# Fitting a minibinder to the helices of ScpB

A greasy patch with a charged rim poses a double problem: a binder has to cover the nonpolar surface while finding a comfortable place for every charge it brings along. This site on ScpB, a subunit of the bacterial SMC-Scp complex, is such a surface, with leucines, isoleucines and aromatic rings set among acidic and basic side chains.

Target sequence: MSLKSIIESLFFVSNKPFSIKKLSQILKIEEEKIKEKIQELIKEYDNPDKGITIIKKESEYQMATNPQNTTIIQNFLKEETMGELTKPSLETLAIIAYRGPITKPELEQIRGINCSLILRNLLIKGLIETRENTKLNQISYIITFDFMRYLGINDIKNLPDYEKLSKNKSLDDFLKN

Starting binder, 78 residues: DYFDDLFSEVSYFAGRRGATWDDLDEPIERAARRLPGRQARRLRREYEKIKRRNGGSRIVSPADLLEILFLIIILRRQ

Predicted complex (target, then binder):
């Protein structure tokens, strides 16, 4: 049983980066040996013919797709994420992206239809999530971090023209509150 | 006076395979014809700005599609 093989499997299955200390704690092996095997793996994956690489950020390591393939992978993920959305769901998603946090009644005012099924489906797909305001006893909706990553942004304010569009006076007046 | 799903269908369909700006030109014009003259001119103007901002890329990003859809939504309310 190879320590290098085990570390490789952990990188493959994990959705989070690992530090050498964390791997040492998990495997109960000294950090210097872990570091040595990680360096061997990095060298083995340092190959433009490989679709997978190991990246280092500060003191942490993670397996990721090779950056040279980014465009194709992003296009593929776009099709997987958006391919099953109905047209009303896509419109609702656009409203939540620019006006979130937003409540179901506010969404229904804008769209003019019941949004219960639409919201359920978007929640199941992991594109939106709820936010509870316990002071107001209200449930509102925002887009998820995973959906923002799909859009290529890491902050909602990085949506195109966010400042201008998210503060539209006409829509604020329509919602009236 | 909401837009039917026609525009959303085309944009959604186009977005599945990396829709091009050429794919969106006709749906946007159909949407503009359903708006009052002032809002129609604004939609056409903003759409062209979004196209230019992308530096000649043929492919519409998902974020740009969301912006365009949201723009149509707010213009209907004016």
């Amino acid at each position: 049983m190879s320590l290098k093989s085990i570390i490789e499997s952990l990188f493959f299955v994990s959705n989070k980066p690992f530090s050498i200390k964390k791997l040492s704690q998990i495997l109960k092996i000294e950090e210097e040996k872990i570091k040595e095997k990680i360096q061997e793996l990095i060298k083995e994956y340092d190959n433009p013919d490989k679709g997978i690489t190991i990246i280092k950020k500060e003191s942490e390591y993670q397996m990721a797709t090779n950056p040279q393939n980014t465009t194709i992978i992003q296009n593929f993920l776009k099709e997987e994420t958006m391919g099953e959305l109905t047209k009303p769901s896509l419109e609702t998603l656009a409203i939540i992206a620019y006006r979130g946090p937003i409540t179901k009644p506010e969404l229904e005012q804008i769209r003019g239809i019941n949004c219960s099924l639409i919201l359920r489906n978007l929640l199941i797909k992991g594109l939106i999530e709820t936010r509870e305001n316990t002071k107001l006893n209200q449930i509102s909706y925002i887009i998820t971090f995973d959906f923002m990553r799909y859009l290529g942004i890491n902050d909602i304010k990085n949506l195109p023209d966010y400042e201008k569009l998210s503060k539209n006076k006409s829509l604020d007046d329509f919602l009236k509150n | 006076d909401y837009f039917d799903d026609l525009f959303s269908e085309v944009s959604y369909f186009a977005g599945r395979r990396g829709a091009t700006w050429d794919d969106l030109d006709e749906p946007i014009e159909r949407a503009a014809r359903r708006l009052p003259g002032r809002q129609a001119r604004r939609l056409r103007r903003e759409y062209e700005k979004i196209k230019r901002r992308n530096g000649g890329s043929r492919i519409v990003s998902p974020a740009d599609l969301l912006e365009i859809l949201f723009l149509i939504i707010i213009l209907r309310r004016q």

All the structures and binding effects described here are computed, not measured.

The binder meets the target mainly through its fourth helix, with helix 3 alongside. Each step edits the best design so far, called the reference, and is compared with it. At first, the reference is the starting binder.

## Helix 4 and its neighbours

Step 1 combines D5->L in helix 1 with L66->A and E67->D in helix 4. Relative to the reference, this variant is predicted to bind far worse. In the reference, D5 only grazes target K87, L66 rests on target A94 and L151, and E67 lies against target P160, D161 and L165. The variant has no reliable docked position, and the step cannot show which edit is responsible.

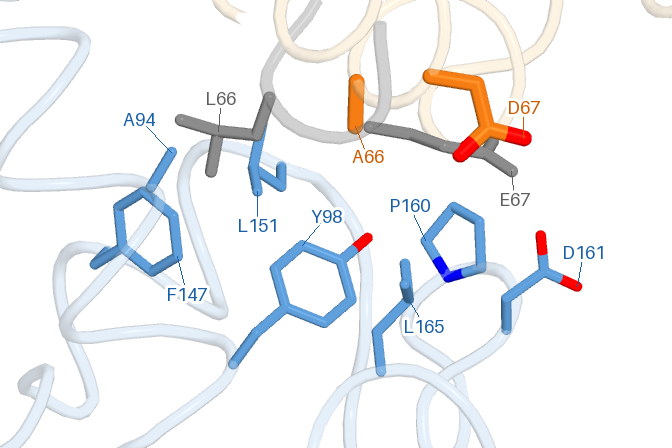
L66->A and E67->D near target A94, L151, P160 and D161, with old side chains in gray, new ones in orange and target residues in blue. These views use one predicted model apiece and draw its polar contacts as dashes; the text counts only contacts that most of the models share.

Step 2 introduces R77->F near the end of helix 4, and predicted affinity falls steeply. R77 hydrogen-bonds to the backbone of target I110 and leans on I110 and F174. Phenylalanine offers nonpolar surface but cannot donate a hydrogen bond, which may be why no convincing complex emerges.

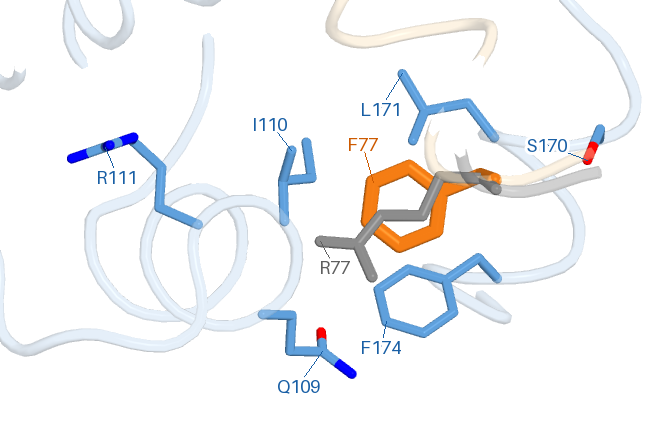
R77->F, overlaid on the earlier pose, near target I110 and F174.

Step 3 brings I73->N, I74->Y and R77->F. With these, the modelled binder grips the target far worse. The original isoleucines touch target I95 and N168, respectively, and the variant's placement is uncertain. Since R77->F is so costly alone, we learn little about the other two edits.

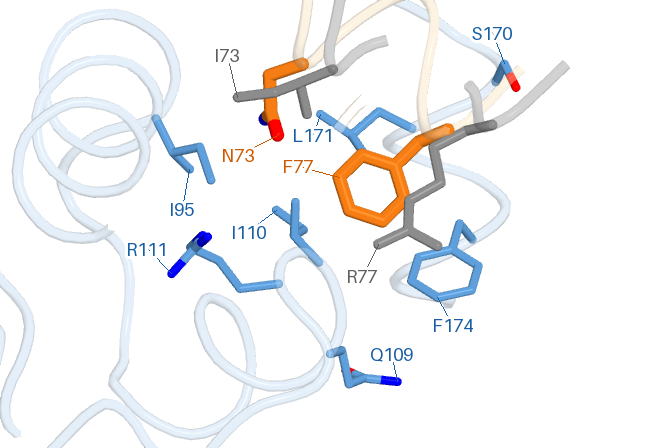
R77->F and I73->N, overlaid on the earlier pose, near target I95, I110 and F174.

Step 4 makes Y12->F in helix 1, E46->W in helix 3 and L66->G, which together greatly weaken predicted binding. Y12 has no lasting target contact, but E46 forms a salt bridge with target K164, which tryptophan cannot do. Glycine strips away the side chain covering target A94 and L151 and tends to loosen helices. Either change could contribute to the lack of a settled pose.

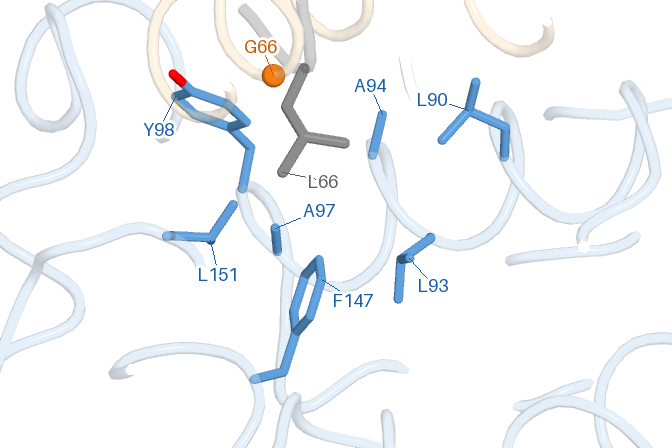
L66->G, overlaid on the earlier pose, near target A94, F147 and L151.

Step 5 takes E67->D alone: predicted affinity is far lower. Glutamate here already sits near a like charge, target D161, while touching P160 and L165. Aspartate keeps that charge on a shorter tether, perhaps leaving it less able to escape into water, and the complex can no longer be placed with confidence. This edit could account for step 1 by itself.

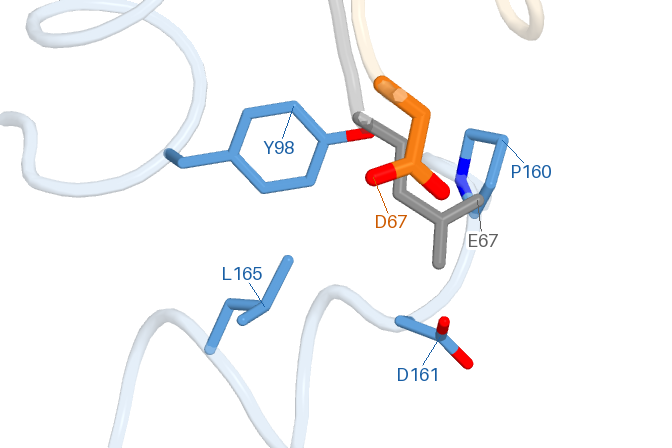
E67->D beside target P160, D161 and L165.

## Around target L90 and A94

Step 6 joins E9->D, K49->Q and L69->N, in helices 1, 3 and 4. The variant is expected to bind about the same as the reference. D9 gains a salt bridge with target K87, and Q49 removes a positive charge from beside target K164. N69, like the leucine before it, only brushes target L90 and A94, and now E91 too. These attractive-looking charge changes bring no net gain, so the reference stays.

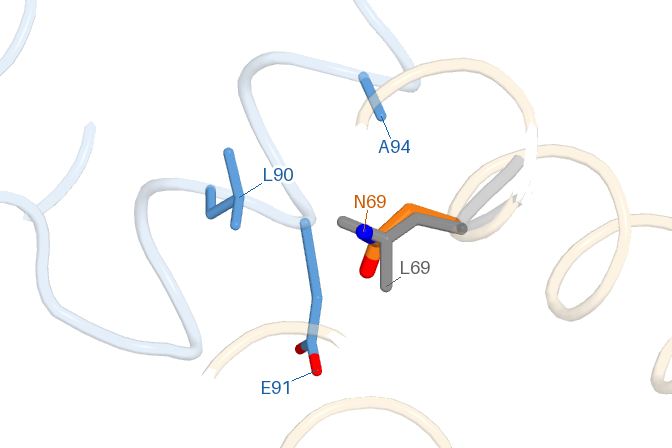
L69->N beside target L90, E91 and A94.

Step 7 introduces L66->T, and computed affinity holds about steady. Threonine keeps the contact with target A94 but loses L151, which binder P62 picks up. That compensation may explain why a smaller, partly polar side chain is tolerated. The reference keeps its leucine.

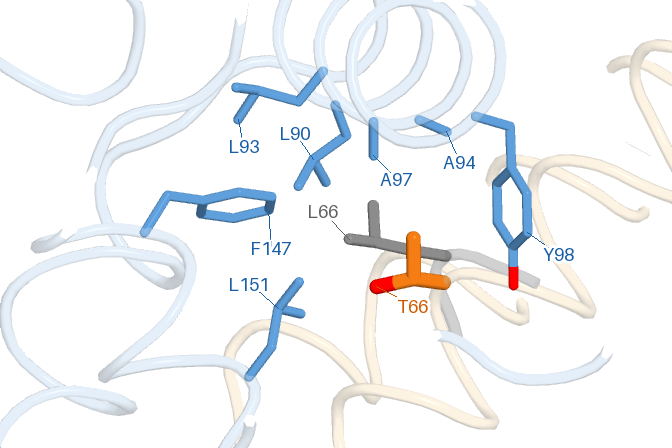
L66->T among target L90, A94, F147 and L151.

## The I95 patch and an outlying loop

Step 8 combines R17->S, in the loop after helix 1, with F70->L and I74->E. The binder's predicted grip is far worse. R17 makes only passing contact with target E79, whereas F70 spreads across target A94, I95, Y98, R99, L165 and L171. Leucine offers less surface there, and glutamate puts a charge where I74 meets target N168. Both are plausible suspects, but with no dependable pose they cannot be separated.

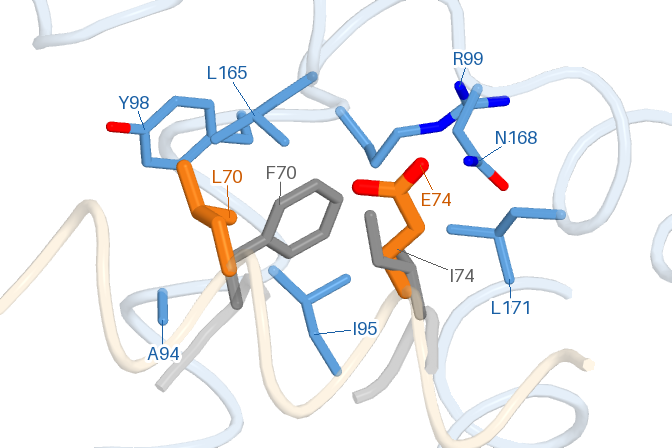
F70->L and I74->E, overlaid on the earlier pose, near target I95, Y98, L165 and N168.

Step 9 makes I73->H, which sharply weakens binding in the prediction. Isoleucine meets target I95 hydrocarbon to hydrocarbon. Histidine's flat, polar ring is probably a poor substitute, and the variant finds no clear docking position.

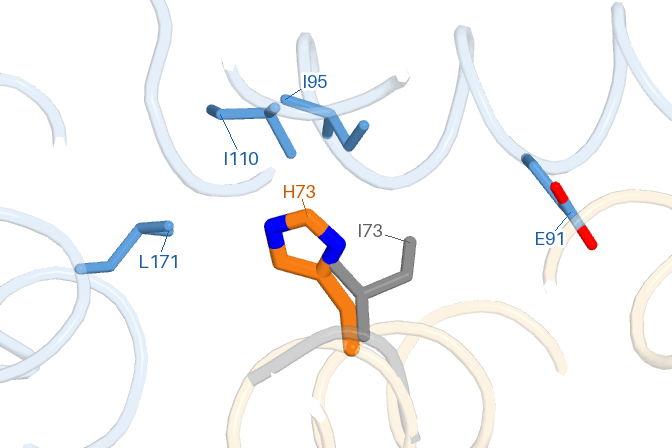
I73->H, overlaid on the earlier pose, near target E91, I95 and I110.

Step 10 is R16->K: predicted affinity stays about as it is. Neither side chain makes a persistent target contact from this loop, and the charge is conserved, so the interface has little to register. The edit is not kept.

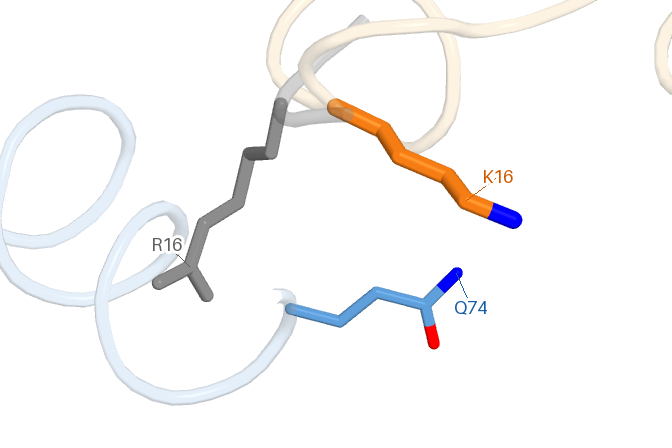
R16->K near target Q74, with the old binder overlaid on the new pose.

Step 11 makes I73->D, and this variant is predicted to bind far worse than the reference. Again the pose is uncertain. Aspartate would set a carboxylate against target I95, not far from acidic E91. Together with the histidine result, this suggests that position 73 needs a nonpolar side chain.

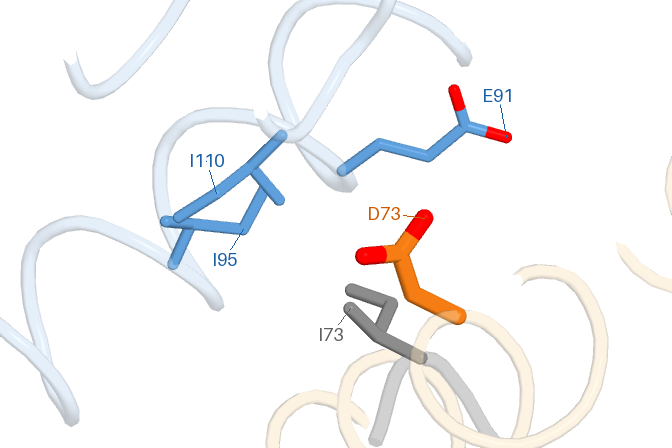
I73->D beside target E91, I95 and I110.

## The P160 edge, helix 1 and the central patch

Step 12 introduces E67->A, and predicted affinity rises greatly. Alanine keeps the contact with target P160, gives up D161 and L165, and ends this position's like-charge pairing with D161. Nearby, binder R53 trades its salt bridge with D161 for contact with P160, A63 reaches target L151, and E46 settles against target K164.

Aspartate and alanine both shorten the side chain, yet their outcomes are opposite. The likely difference is charge: removing the acid seems to be worth more than the contacts lost. This design becomes the reference.

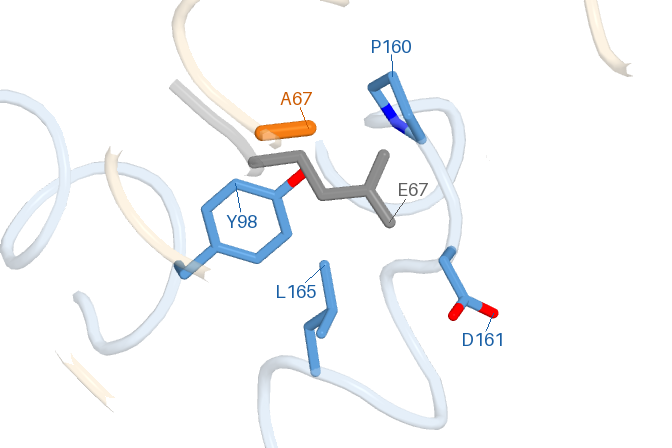
E67->A beside target Y98, P160, D161 and L165.

Step 13 makes A14->L in helix 1, and the modelled grip is about the same. Alanine already touches target M82, and leucine adds L90. Binder R17 and R76 gain salt bridges with target E79 and E91, respectively, while binder D4 comes close to the like-charged E91. Gains and costs may cancel, and the edit is not carried forward.

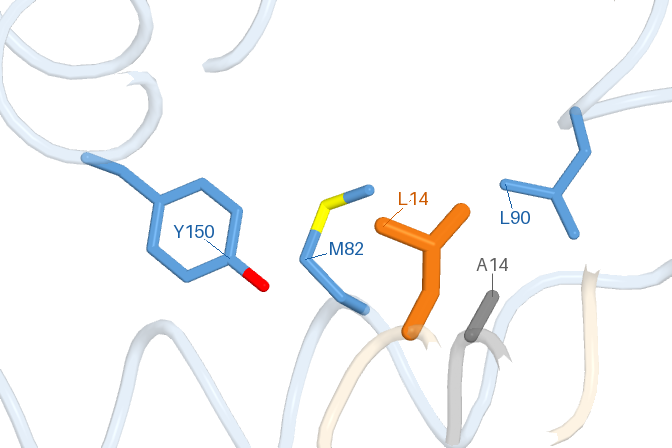
A14->L beside target M82, L90 and Y150.

Step 14 combines E46->D, L66->E and F70->Y, which greatly weaken predicted binding and leave no trustworthy pose. Aspartate shortens the arm that reaches target K164, and tyrosine adds a hydroxyl to the ring lying across target I95 and Y98. Glutamate brings a charge onto nonpolar target A94 and L151. That is chemically the likeliest cause, though this step does not isolate it.

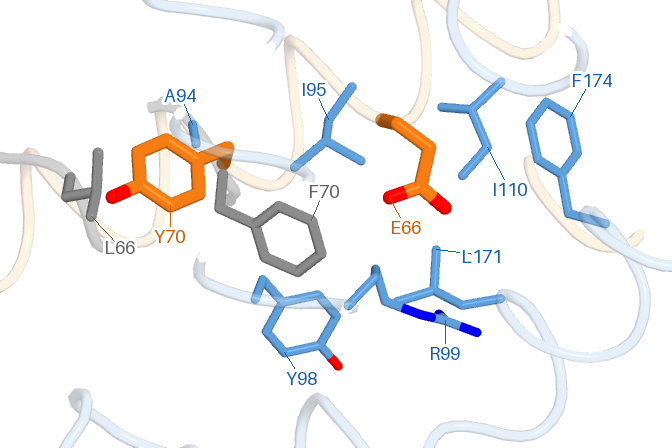
F70->Y and L66->E, with target A94, I95, Y98 and R99.

Step 15 brings G15->N in helix 1, P27->A in helix 2 and F70->Y: predicted affinity improves. Glycine only skims target E79 and G83, whereas N15 sits against G83 and hydrogen-bonds to the backbone of target L85. Position 27 has no steady target contact before or after, though alanine generally suits a helix better than proline. Y70 keeps the phenylalanine's contacts except for target L171. Elsewhere, binder F7 leaves target L90, and E46 loses its packing on K164 but retains the salt bridge.

The new hydrogen bond is an appealing explanation, but the credit belongs to the group. Tyrosine can evidently be accommodated at position 70, which points to the other edits in step 14. All three edits are kept.

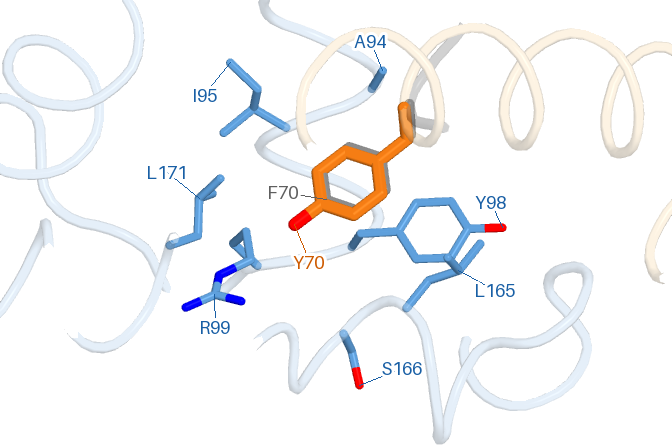
F70->Y among target A94, I95, Y98, R99 and L165.

## What this surface asks of a binder

The design from step 15 is the best of the run. It carries G15->N, P27->A, E67->A and F70->Y, has a confidently modelled interface, and is predicted to bind far better than the starting binder.

Final sequence: DYFDDLFSEVSYFANRRGATWDDLDEAIERAARRLPGRQARRLRREYEKIKRRNGGSRIVSPADLLAILYLIIILRRQ

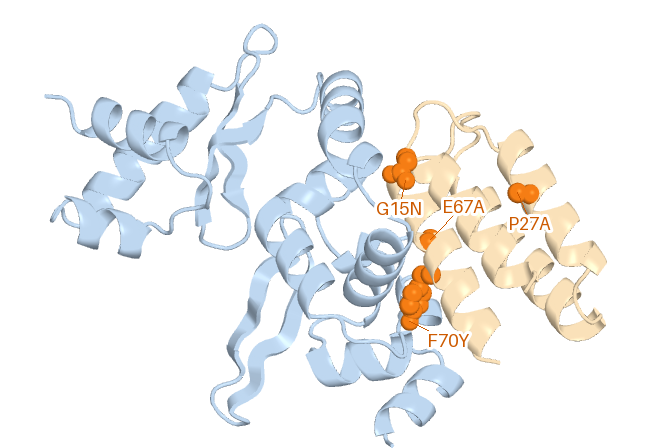
The whole final complex, with the target in pale blue, the binder in pale orange and side chains that differ from the start as orange spheres.

The predictions favor an interface carried by a largely nonpolar face of binder helix 4. The strongest single-edit evidence supports a small, uncharged residue at 67 against target P160, isoleucine at 73 against target I95, and arginine at 77 to hydrogen-bond with the backbone of target I110. Position 70 suits an aromatic ring, phenylalanine or tyrosine, over target I95 and Y98. Position 66 accepts leucine or threonine against target A94.

Around that core, the best model has binder P62 and A63 on target L151, I74 on target N168 and L171, and salt bridges from binder E46 to target K164 and from binder R76 to target E91. Binder N15 adds its hydrogen bond to target L85, although its own contribution is untested.

The predictions argue against an acid at 67 beside target D161, a polar or charged residue at 73, and phenylalanine at 77. Glycine, alanine or glutamate at 66 and leucine at 70 deserve caution, though they appear only alongside other edits. Extra salt bridges at the rim bring no evident gain here, while the largest predicted improvement comes from removing one ill-placed charge.